# Editing a nanobody against a DUF86 domain-containing protein

Target, a DUF86 domain-containing protein from Methanobacterium: MTSNIFLDHILQSIDLIEDYTKDITKEEFLSTGFIHEPVIRRVKIIGESVKNMPCDFKDKYPEIPWETIANVRDVLESGDCDLDVVWETVKDEIPVLKTEILKINEVKITY

Starting nanobody, numbered sequentially rather than by an antibody scheme: DVQLVESGGGLVQPGGSLRLSCAASESLENVSPIAWYRQGPGEQRELVAVIFHGGPTTYADSVKGRFTISRDNAKNMVYLLMSNLRPEDTAVYYCNRIKKEPWGQGTQVTVSS

The predicted pose of the binder on its target:
């Protein structure tokens, strides 16, 4: 638990995404709404948390891909939910986001 | 390969309850997800409920409020508590790690007056 509630929401949602997608293949993810629907919800929450995070905080950590994650949420909100994009976000973007957030000293102490 | 064995099925009257059990051959401590499916006569297998390692659950709309999936990692067991059973719940019930071969033999649930 950190002093930044948006970071807490991001980390909680990452933990859930990891749990939801553990031990499954892409084909299982694409074909199983019971899995991909809650994952989509968590990706949207992560993007919303990034959008609501104070800019002065984000400016302190330019190595964190804030804009990439926020843009994924916007694509998912715009209509066509492309499950391949969701899967790529889970496999390629979420781990990078987690790795960089864990370098923040407050997060390292509490996580 | 984790092997999953279903049990607990039977004949029950409409409105009745049953608890199905899914016994795992290996520890479930790091296994997610685990699901119950069912297959009625001449139908395709359909997903009924899912439980994830961290505790979250999801249900098919047709069973929400009536079925409860749970897990007991200490006993390597997953359960499906079915209440207020209806004739349309009649099926062979399977537990699985999401479409992973091989499927078990399943356990027959028959809801009939």
């Amino acid at each position: 638990m950190t002093s930044n509630i948006f970071l807490d929401h991001i980390l909680q949602s990452i933990d859930l995404i990891e749990d939801y997608t553990k031990d499954i293949t892409k084909e299982e993810f694409l074909s199983t709404g019971f899995i991909h629907e809650p994952v989509i919800r968590r990706v949207k929450i992560i993007g919303e948390s990034v959008k609501n995070m104070p800019c002065d905080f984000k400016d302190k950590y330019p190595e964190i891909p804030w804009e990439t994650i926020a843009n994924v949420r916007d694509v998912l909100e715009s209509g066509d939910c492309d499950l391949d994009v969701v899967w790529e976000t889970v496999k390629d973007e979420i781990p990078v986001l987690k790795t960089e957030i864990l370098k923040i000293n407050e997060v390292k102490i509490t996580y | 390969d984790v092997q999953l064995v279903e049990s607990g099925g039977g004949l029950v009257q409409p409105g009745g309850s049953l608890r199905l059990s899914c016994a795992a051959s290996e520890s479930l401590e790091n296994v997610s997800p685990i699901a119950w499916y069912r297959q009625g006569p001449g139908e395709q297998r359909e997903l009924v409920a899912v439980i994830f390692h961290g505790g979250p659950t999801t249900y098919a709309d047709s069973v929400k409020g009536r079925f409860t999936i749970s897990r007991d990692n200490a006993k390597n067991m997953v359960y499906l508590l079915m209440s207020n059973l209806r004739p349309e719940d009649t099926a062979v019930y399977y537990c699985n790690r999401i479409k992973k071969e091989p499927w078990g033999q399943g356990t027959q649930v028959t809801v009939s007056s």

All structures and outcomes here are computed predictions, and none has been measured experimentally.

## Ser32 to Asp and Thr58 to Val

What is the predicted verdict on these nanobody edits?

Prediction: Unfavourable, with weaker binding. In CDR1, Ser32 hydrogen-bonds to target Asp19; in CDR2, Thr58 rests against target Phe34. The variant has no reliable pose. Repulsion between the aspartates is plausible, but neither edit is isolated.

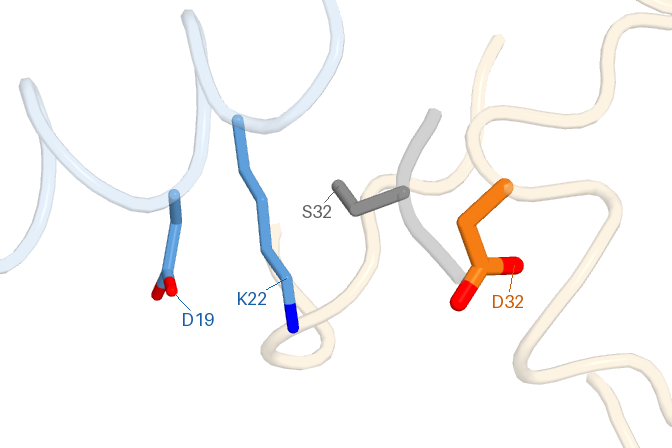
Ser32 to Asp near target Asp19 and Lys22, with the old side chain gray, the new one orange and target residues blue. The close-ups each come from a single predicted structure, whose polar contacts are dashed; the description keeps to bonds found in a majority of the models.

## His53 to Lys and Pro56 to Ile

Does this CDR2 pair compromise predicted binding?

Prediction: Yes, binding is compromised. The backbone of His53 hydrogen-bonds to target Asp19, and Pro56 lies against target Tyr20. The variant cannot be placed with confidence, so the cause is unclear, though losing proline could loosen the loop.

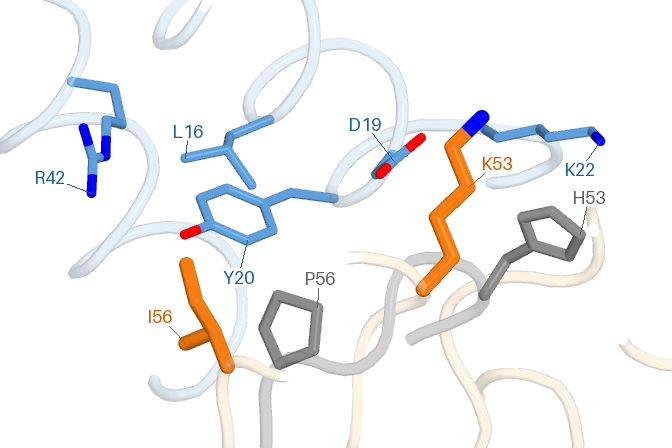
Pro56 to Ile and His53 to Lys, with target Asp19, Tyr20 and Lys22.

## Gly54 to Lys

Is Gly54 to Lys expected to enhance or reduce affinity?

Prediction: It is expected to enhance it. Lysine keeps this CDR2 position's backbone hydrogen bond to target Asp19 and adds packing against target Leu16 and Asp19. Its long, positive side chain probably suits this acidic stretch of helix. Elsewhere, Pro33, Ile98 and Lys100 gain packing on the target. The edit is carried forward.

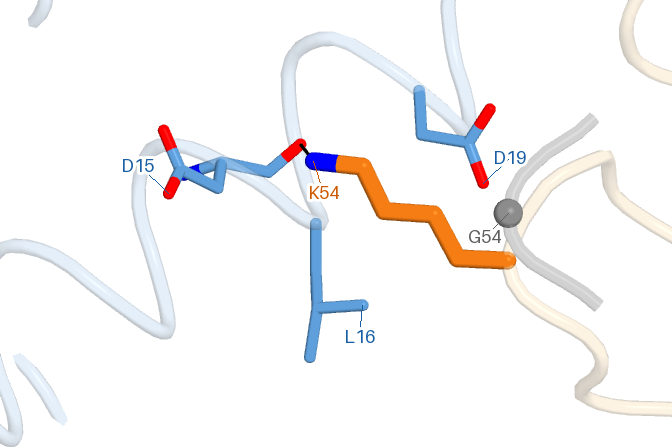
Gly54 to Lys, with target Asp15, Leu16 and Asp19.

## Asn30 to Arg and Pro33 to Ala

What do these CDR1 edits do to modelled binding?

Prediction: They weaken it. Asn30 makes a backbone hydrogen bond to target Lys22, while Pro33 nestles against target Ile24 and Ile35. No dependable pose emerges for the variant. Arginine may repel the lysine, and alanine offers less hydrophobic surface.

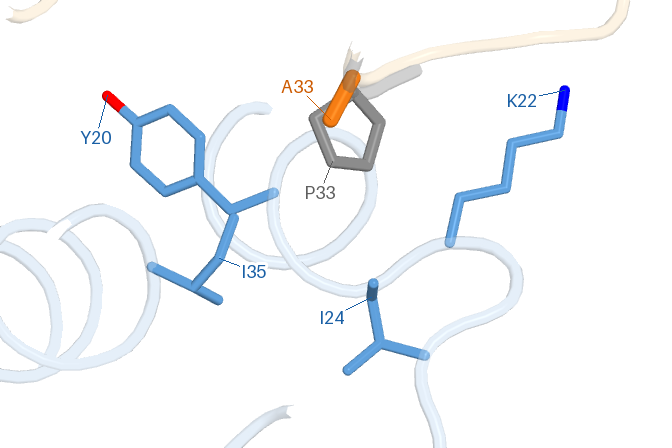
Pro33 to Ala, with target Ile24 and Ile35.

## Pro33 to Val and Lys99 to Glu

How does this variant stack up against the best design so far?

Prediction: Far behind it, with an uncertain pose. Valine is hydrophobic but lacks the ring that Pro33 sets against target Ile24 and Ile35. Glutamate reverses the charge of CDR3's Lys99, which hydrogen-bonds to target Ser31. Either could be responsible.

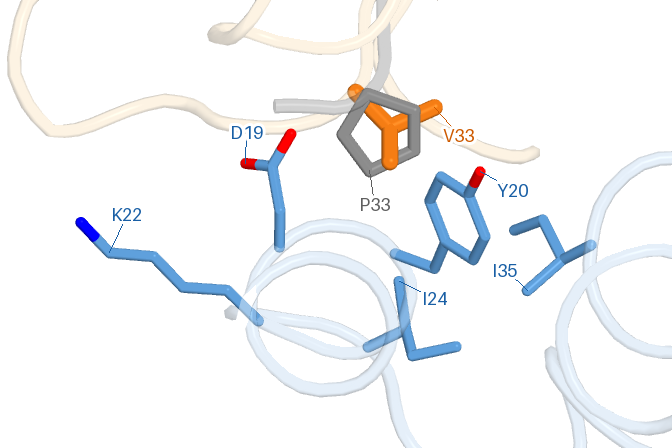
Pro33 to Val, with target Ile24 and Ile35.

## Lys54 to Arg and Lys100 to Tyr

What is the computed verdict on this pair?

Prediction: Unfavourable; binding weakens. Arg54 retains the contacts with target Asp19 and trades target Leu16 for a salt bridge to target Glu18. In CDR3, Lys100 bonds to the backbone of target Asp23 and pairs with target Glu28, whereas neutral tyrosine finds no lasting partner. Ser32 also loses its hydrogen bonds. These losses seem to outweigh the new bridge.

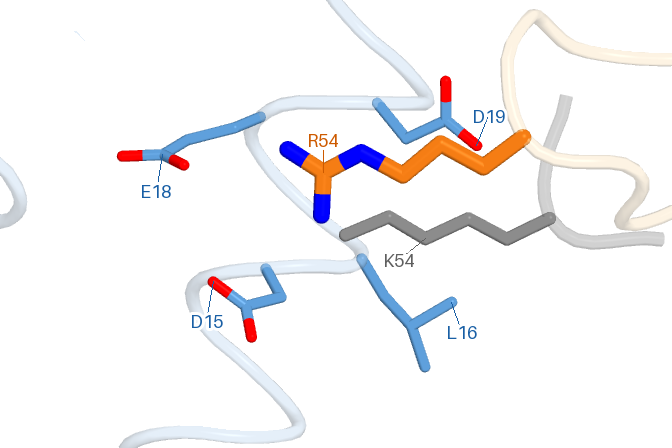
Lys54 to Arg, with target Leu16, Glu18 and Asp19.

## Asn30 to Gln

Does Asn30 to Gln compromise modelled binding?

Prediction: Yes, it does. The longer glutamine keeps the backbone hydrogen bond to target Lys22. Pro33 loses target Ile35, while the nanobody's Phe52 gains packing on target Asp19. These shifts do not clearly explain the decline.

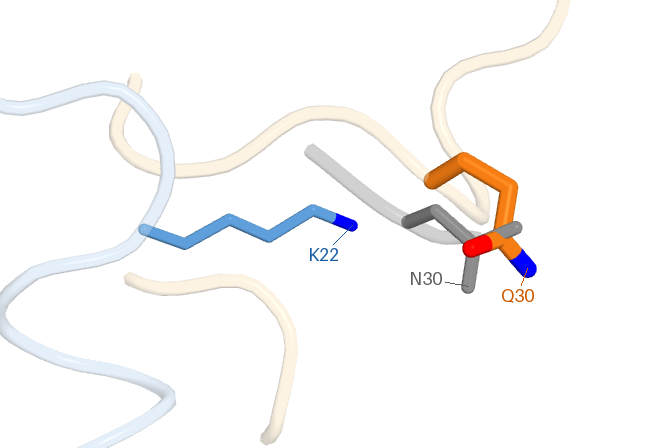
Asn30 to Gln, with target Lys22.

## Val31 to Ile and Ser32 to Gly

Are these CDR1 edits expected to raise or lower affinity?

Prediction: They are expected to raise it greatly. Val31 has no stable target contact, and isoleucine only grazes target Lys22 and Asp23. Gly32 gives up serine's bonds to target Asp19 for a backbone hydrogen bond to target Asp23. His53 gains packing on target Lys22, though Pro33 and Pro56 lose some of theirs. Glycine may let the loop settle differently, but the edits share the credit. Both are carried forward.

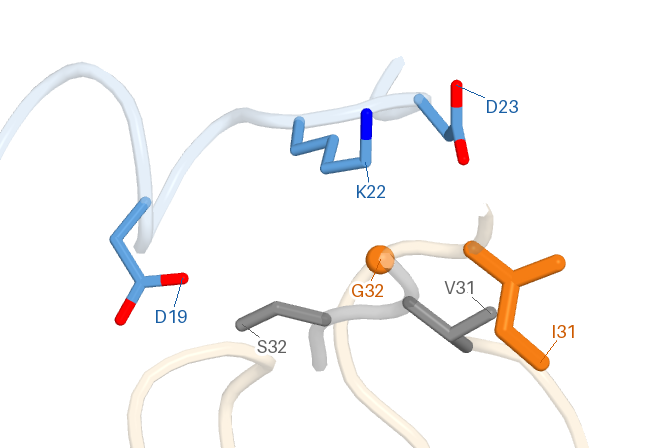
Ser32 to Gly and Val31 to Ile, with target Asp19, Lys22 and Asp23.

## Pro56 to Leu

What does Pro56 to Leu do to predicted binding?

Prediction: It weakens binding. Proline now only brushes the target, whereas leucine presses against target Tyr20 and Pro38. Despite this and other added packing, His53 loses its hold on target Asp19 and Lys22. Proline's value may lie in shaping CDR2.

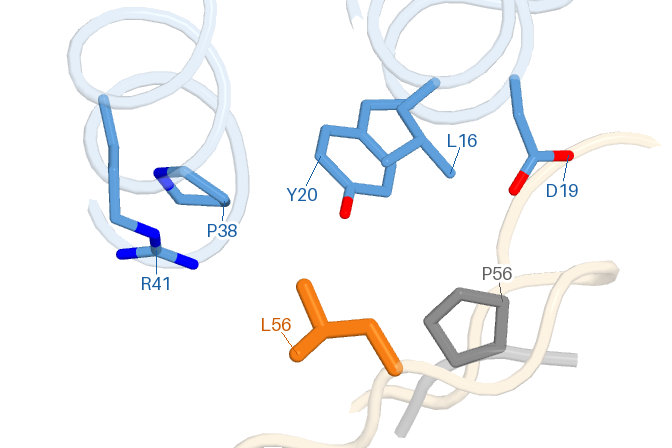
Pro56 to Leu, with target Tyr20 and Pro38.

## Gly55 to Tyr and Tyr59 to Gln

Where does this CDR2 variant stand against the best design so far?

Prediction: Far behind. Gly55 skims target Asp19, while tyrosine adds a backbone hydrogen bond there and leans on target Leu16. Position 59 stays marginal to target Phe34. Lys54 gains a salt bridge to target Asp15, and Ile98 loses target Ile35. The contacts do not explain so large a drop; replacing glycine might strain the turn.

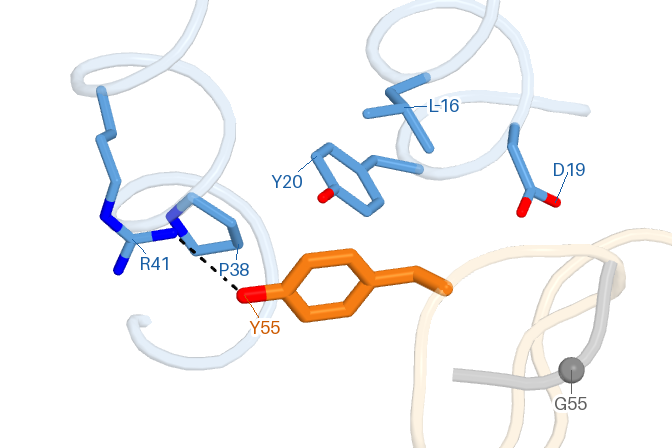
Gly55 to Tyr near target Leu16 and Asp19, with the old binder laid onto the new pose.

## Lys54 to Arg and Lys100 to Tyr, with Ile31 and Gly32 present

What is the predicted verdict on this pair in the changed background?

Prediction: Strongly unfavourable, with much weaker binding. Arg54 merely matches lysine's contacts with target Asp19. Tyr100 again forfeits target Asp23 and Glu28, and the nanobody's Arg97 loses its salt bridge to target Asp23. CDR3's lost charge pairing is the likeliest cause.

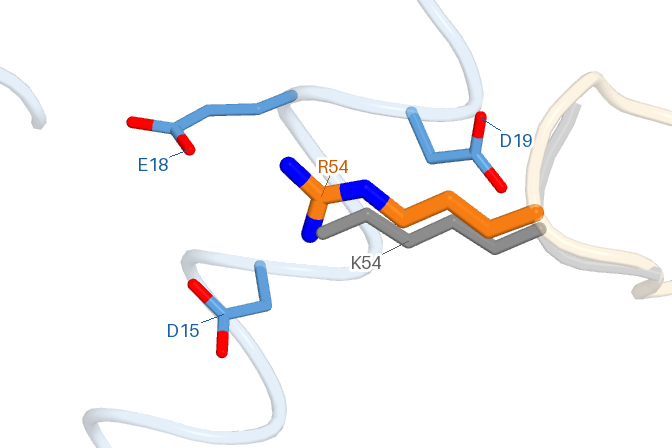
Lys54 to Arg, with target Asp15, Glu18 and Asp19.

## Asn30 to Asp and Thr58 to Asn

Do these edits compromise computed binding?

Prediction: They don't; they strengthen it. Asn30 has only a glancing contact with target Lys22 and Asp23, whereas aspartate restores the backbone hydrogen bond to Lys22. A short, negative side chain plausibly suits that lysine. Asn58 meets target Phe34 as threonine does. Neither edit is isolated, and both are carried forward.

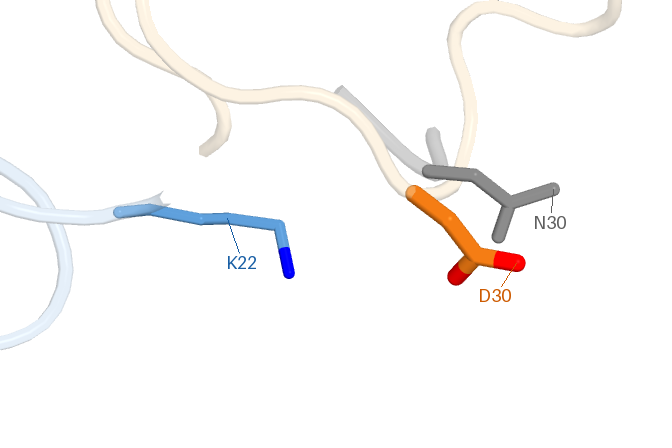
Asn30 to Asp, with target Lys22.

## Lys99 to Glu and Lys100 to Tyr

Is this CDR3 pair expected to enhance or reduce affinity?

Prediction: It is expected to reduce it. Glu99 drops lysine's hydrogen bonds to target Ser31, and Tyr100 lets go of target Asp23 and Glu28. Gains by Asn58 and Ile98 do not compensate. Removing positive charge probably suits this acidic patch poorly.

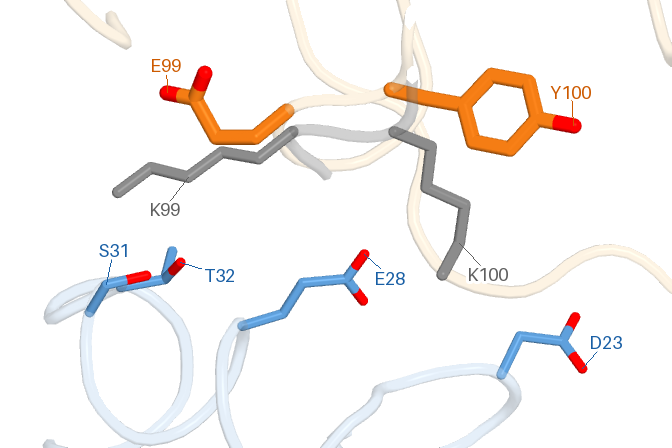
Lys99 to Glu and Lys100 to Tyr, with target Asp23, Glu28 and Ser31.

## Asn58 to Gly and Arg97 to Asn

What do these edits do to modelled binding?

Prediction: They weaken it severely, leaving no trustworthy pose. Glycine removes the side chain that meets target Phe34, and neutral asparagine cannot reproduce the salt bridge from CDR3's Arg97 to target Asp23. Both losses may matter.

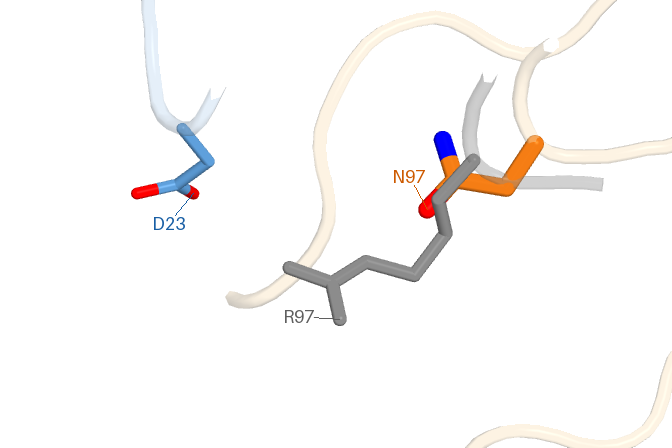
Arg97 to Asn, with target Asp23.

## Ile31 to Thr

How does Ile31 to Thr compare with the best design so far?

Prediction: Roughly level. Isoleucine grazes target Lys22 and Asp23, and the smaller, polar threonine grazes only Lys22. This side chain apparently contributes little, hinting that Gly32 drove the gain they shared. Ile31 stays.

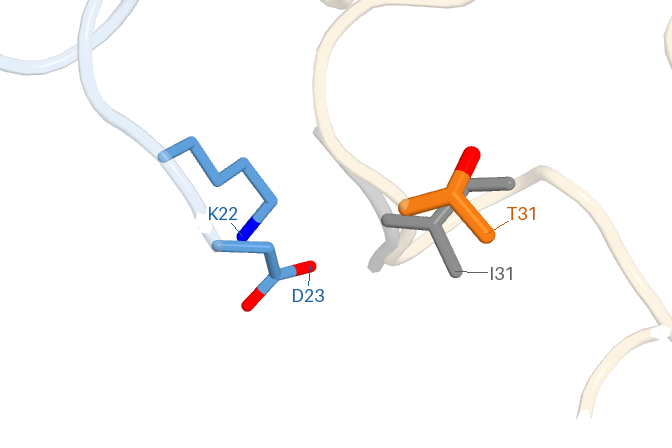
Ile31 to Thr, with target Lys22 and Asp23.

## Asn58 to Val and Lys100 to Arg

What is the computed verdict on this pair?

Prediction: Favourable; binding improves. Val58 keeps the contact with target Phe34, now through a hydrophobic side chain. Arg100 retains lysine's hydrogen bond to the backbone of target Asp23 and its salt bridge to target Glu28, and its broad guanidinium group also pairs with Asp23. Lys99 loses its bonds to target Ser31. Either edit could drive the gain, and both are kept.

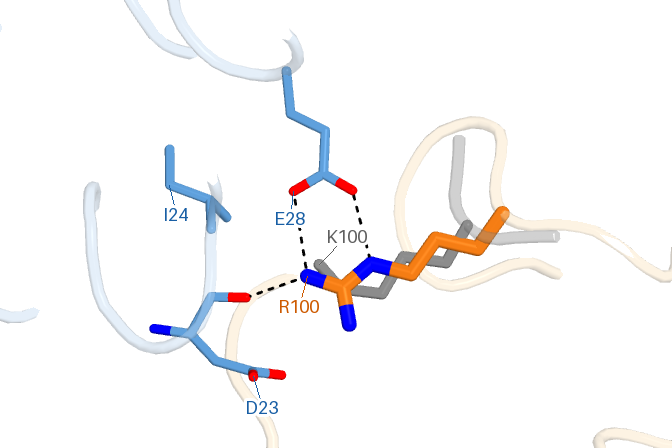
Lys100 to Arg, with target Asp23, Ile24 and Glu28.

## The resulting design

The best design overall carries Asp30, Ile31, Gly32, Lys54, Val58 and Arg100. It is predicted to bind far better than the starting nanobody, with a confidently modelled interface.

Final sequence: DVQLVESGGGLVQPGGSLRLSCAASESLEDIGPIAWYRQGPGEQRELVAVIFHKGPTVYADSVKGRFTISRDNAKNMVYLLMSNLRPEDTAVYYCNRIKREPWGQGTQVTVSS

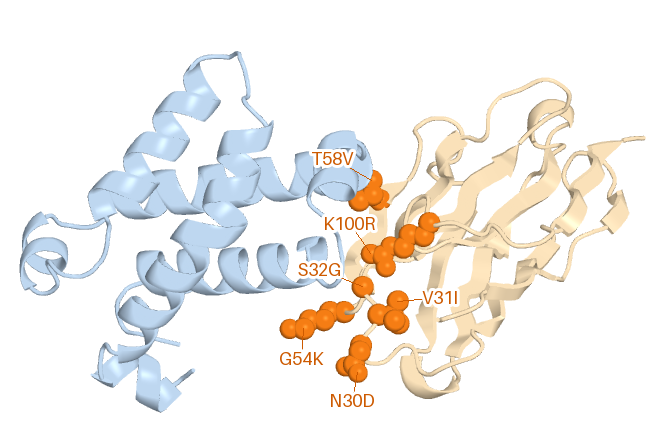
The final complex, with the target pale blue, the binder pale orange and side chains that differ from the start as orange spheres.

## What this target wants from a binder

The predictions favour positive charge facing target Asp23 and Glu28, supplied by the binder's Arg97 and Arg100. Target Asp19 takes backbone hydrogen bonds from His53 and Lys54, and lysine is favoured over glycine at 54. In CDR1, the favoured combination has aspartate at 30 and glycine at 32, whose backbone bonds to target Asp23. Position 31 appears tolerant.

The target's hydrophobic surface calls for nonpolar partners. Framework Leu47 joins the binder's Val50 and Val58 on target Phe34, although position 58 also accepts threonine or asparagine. Phe52 covers target Tyr20 and Ile35, Pro56 meets target Tyr20, Pro33 meets target Ile24, and Ile98 meets target Thr32 and Ile35.

The predictions argue against replacing Pro56 or lengthening residue 30. Evidence from paired edits alone also disfavours replacing Pro33, putting aspartate at 32 or tyrosine at 55, and stripping positive charge from CDR3. Extra contacts do not guarantee better predicted binding, especially when established ones are lost.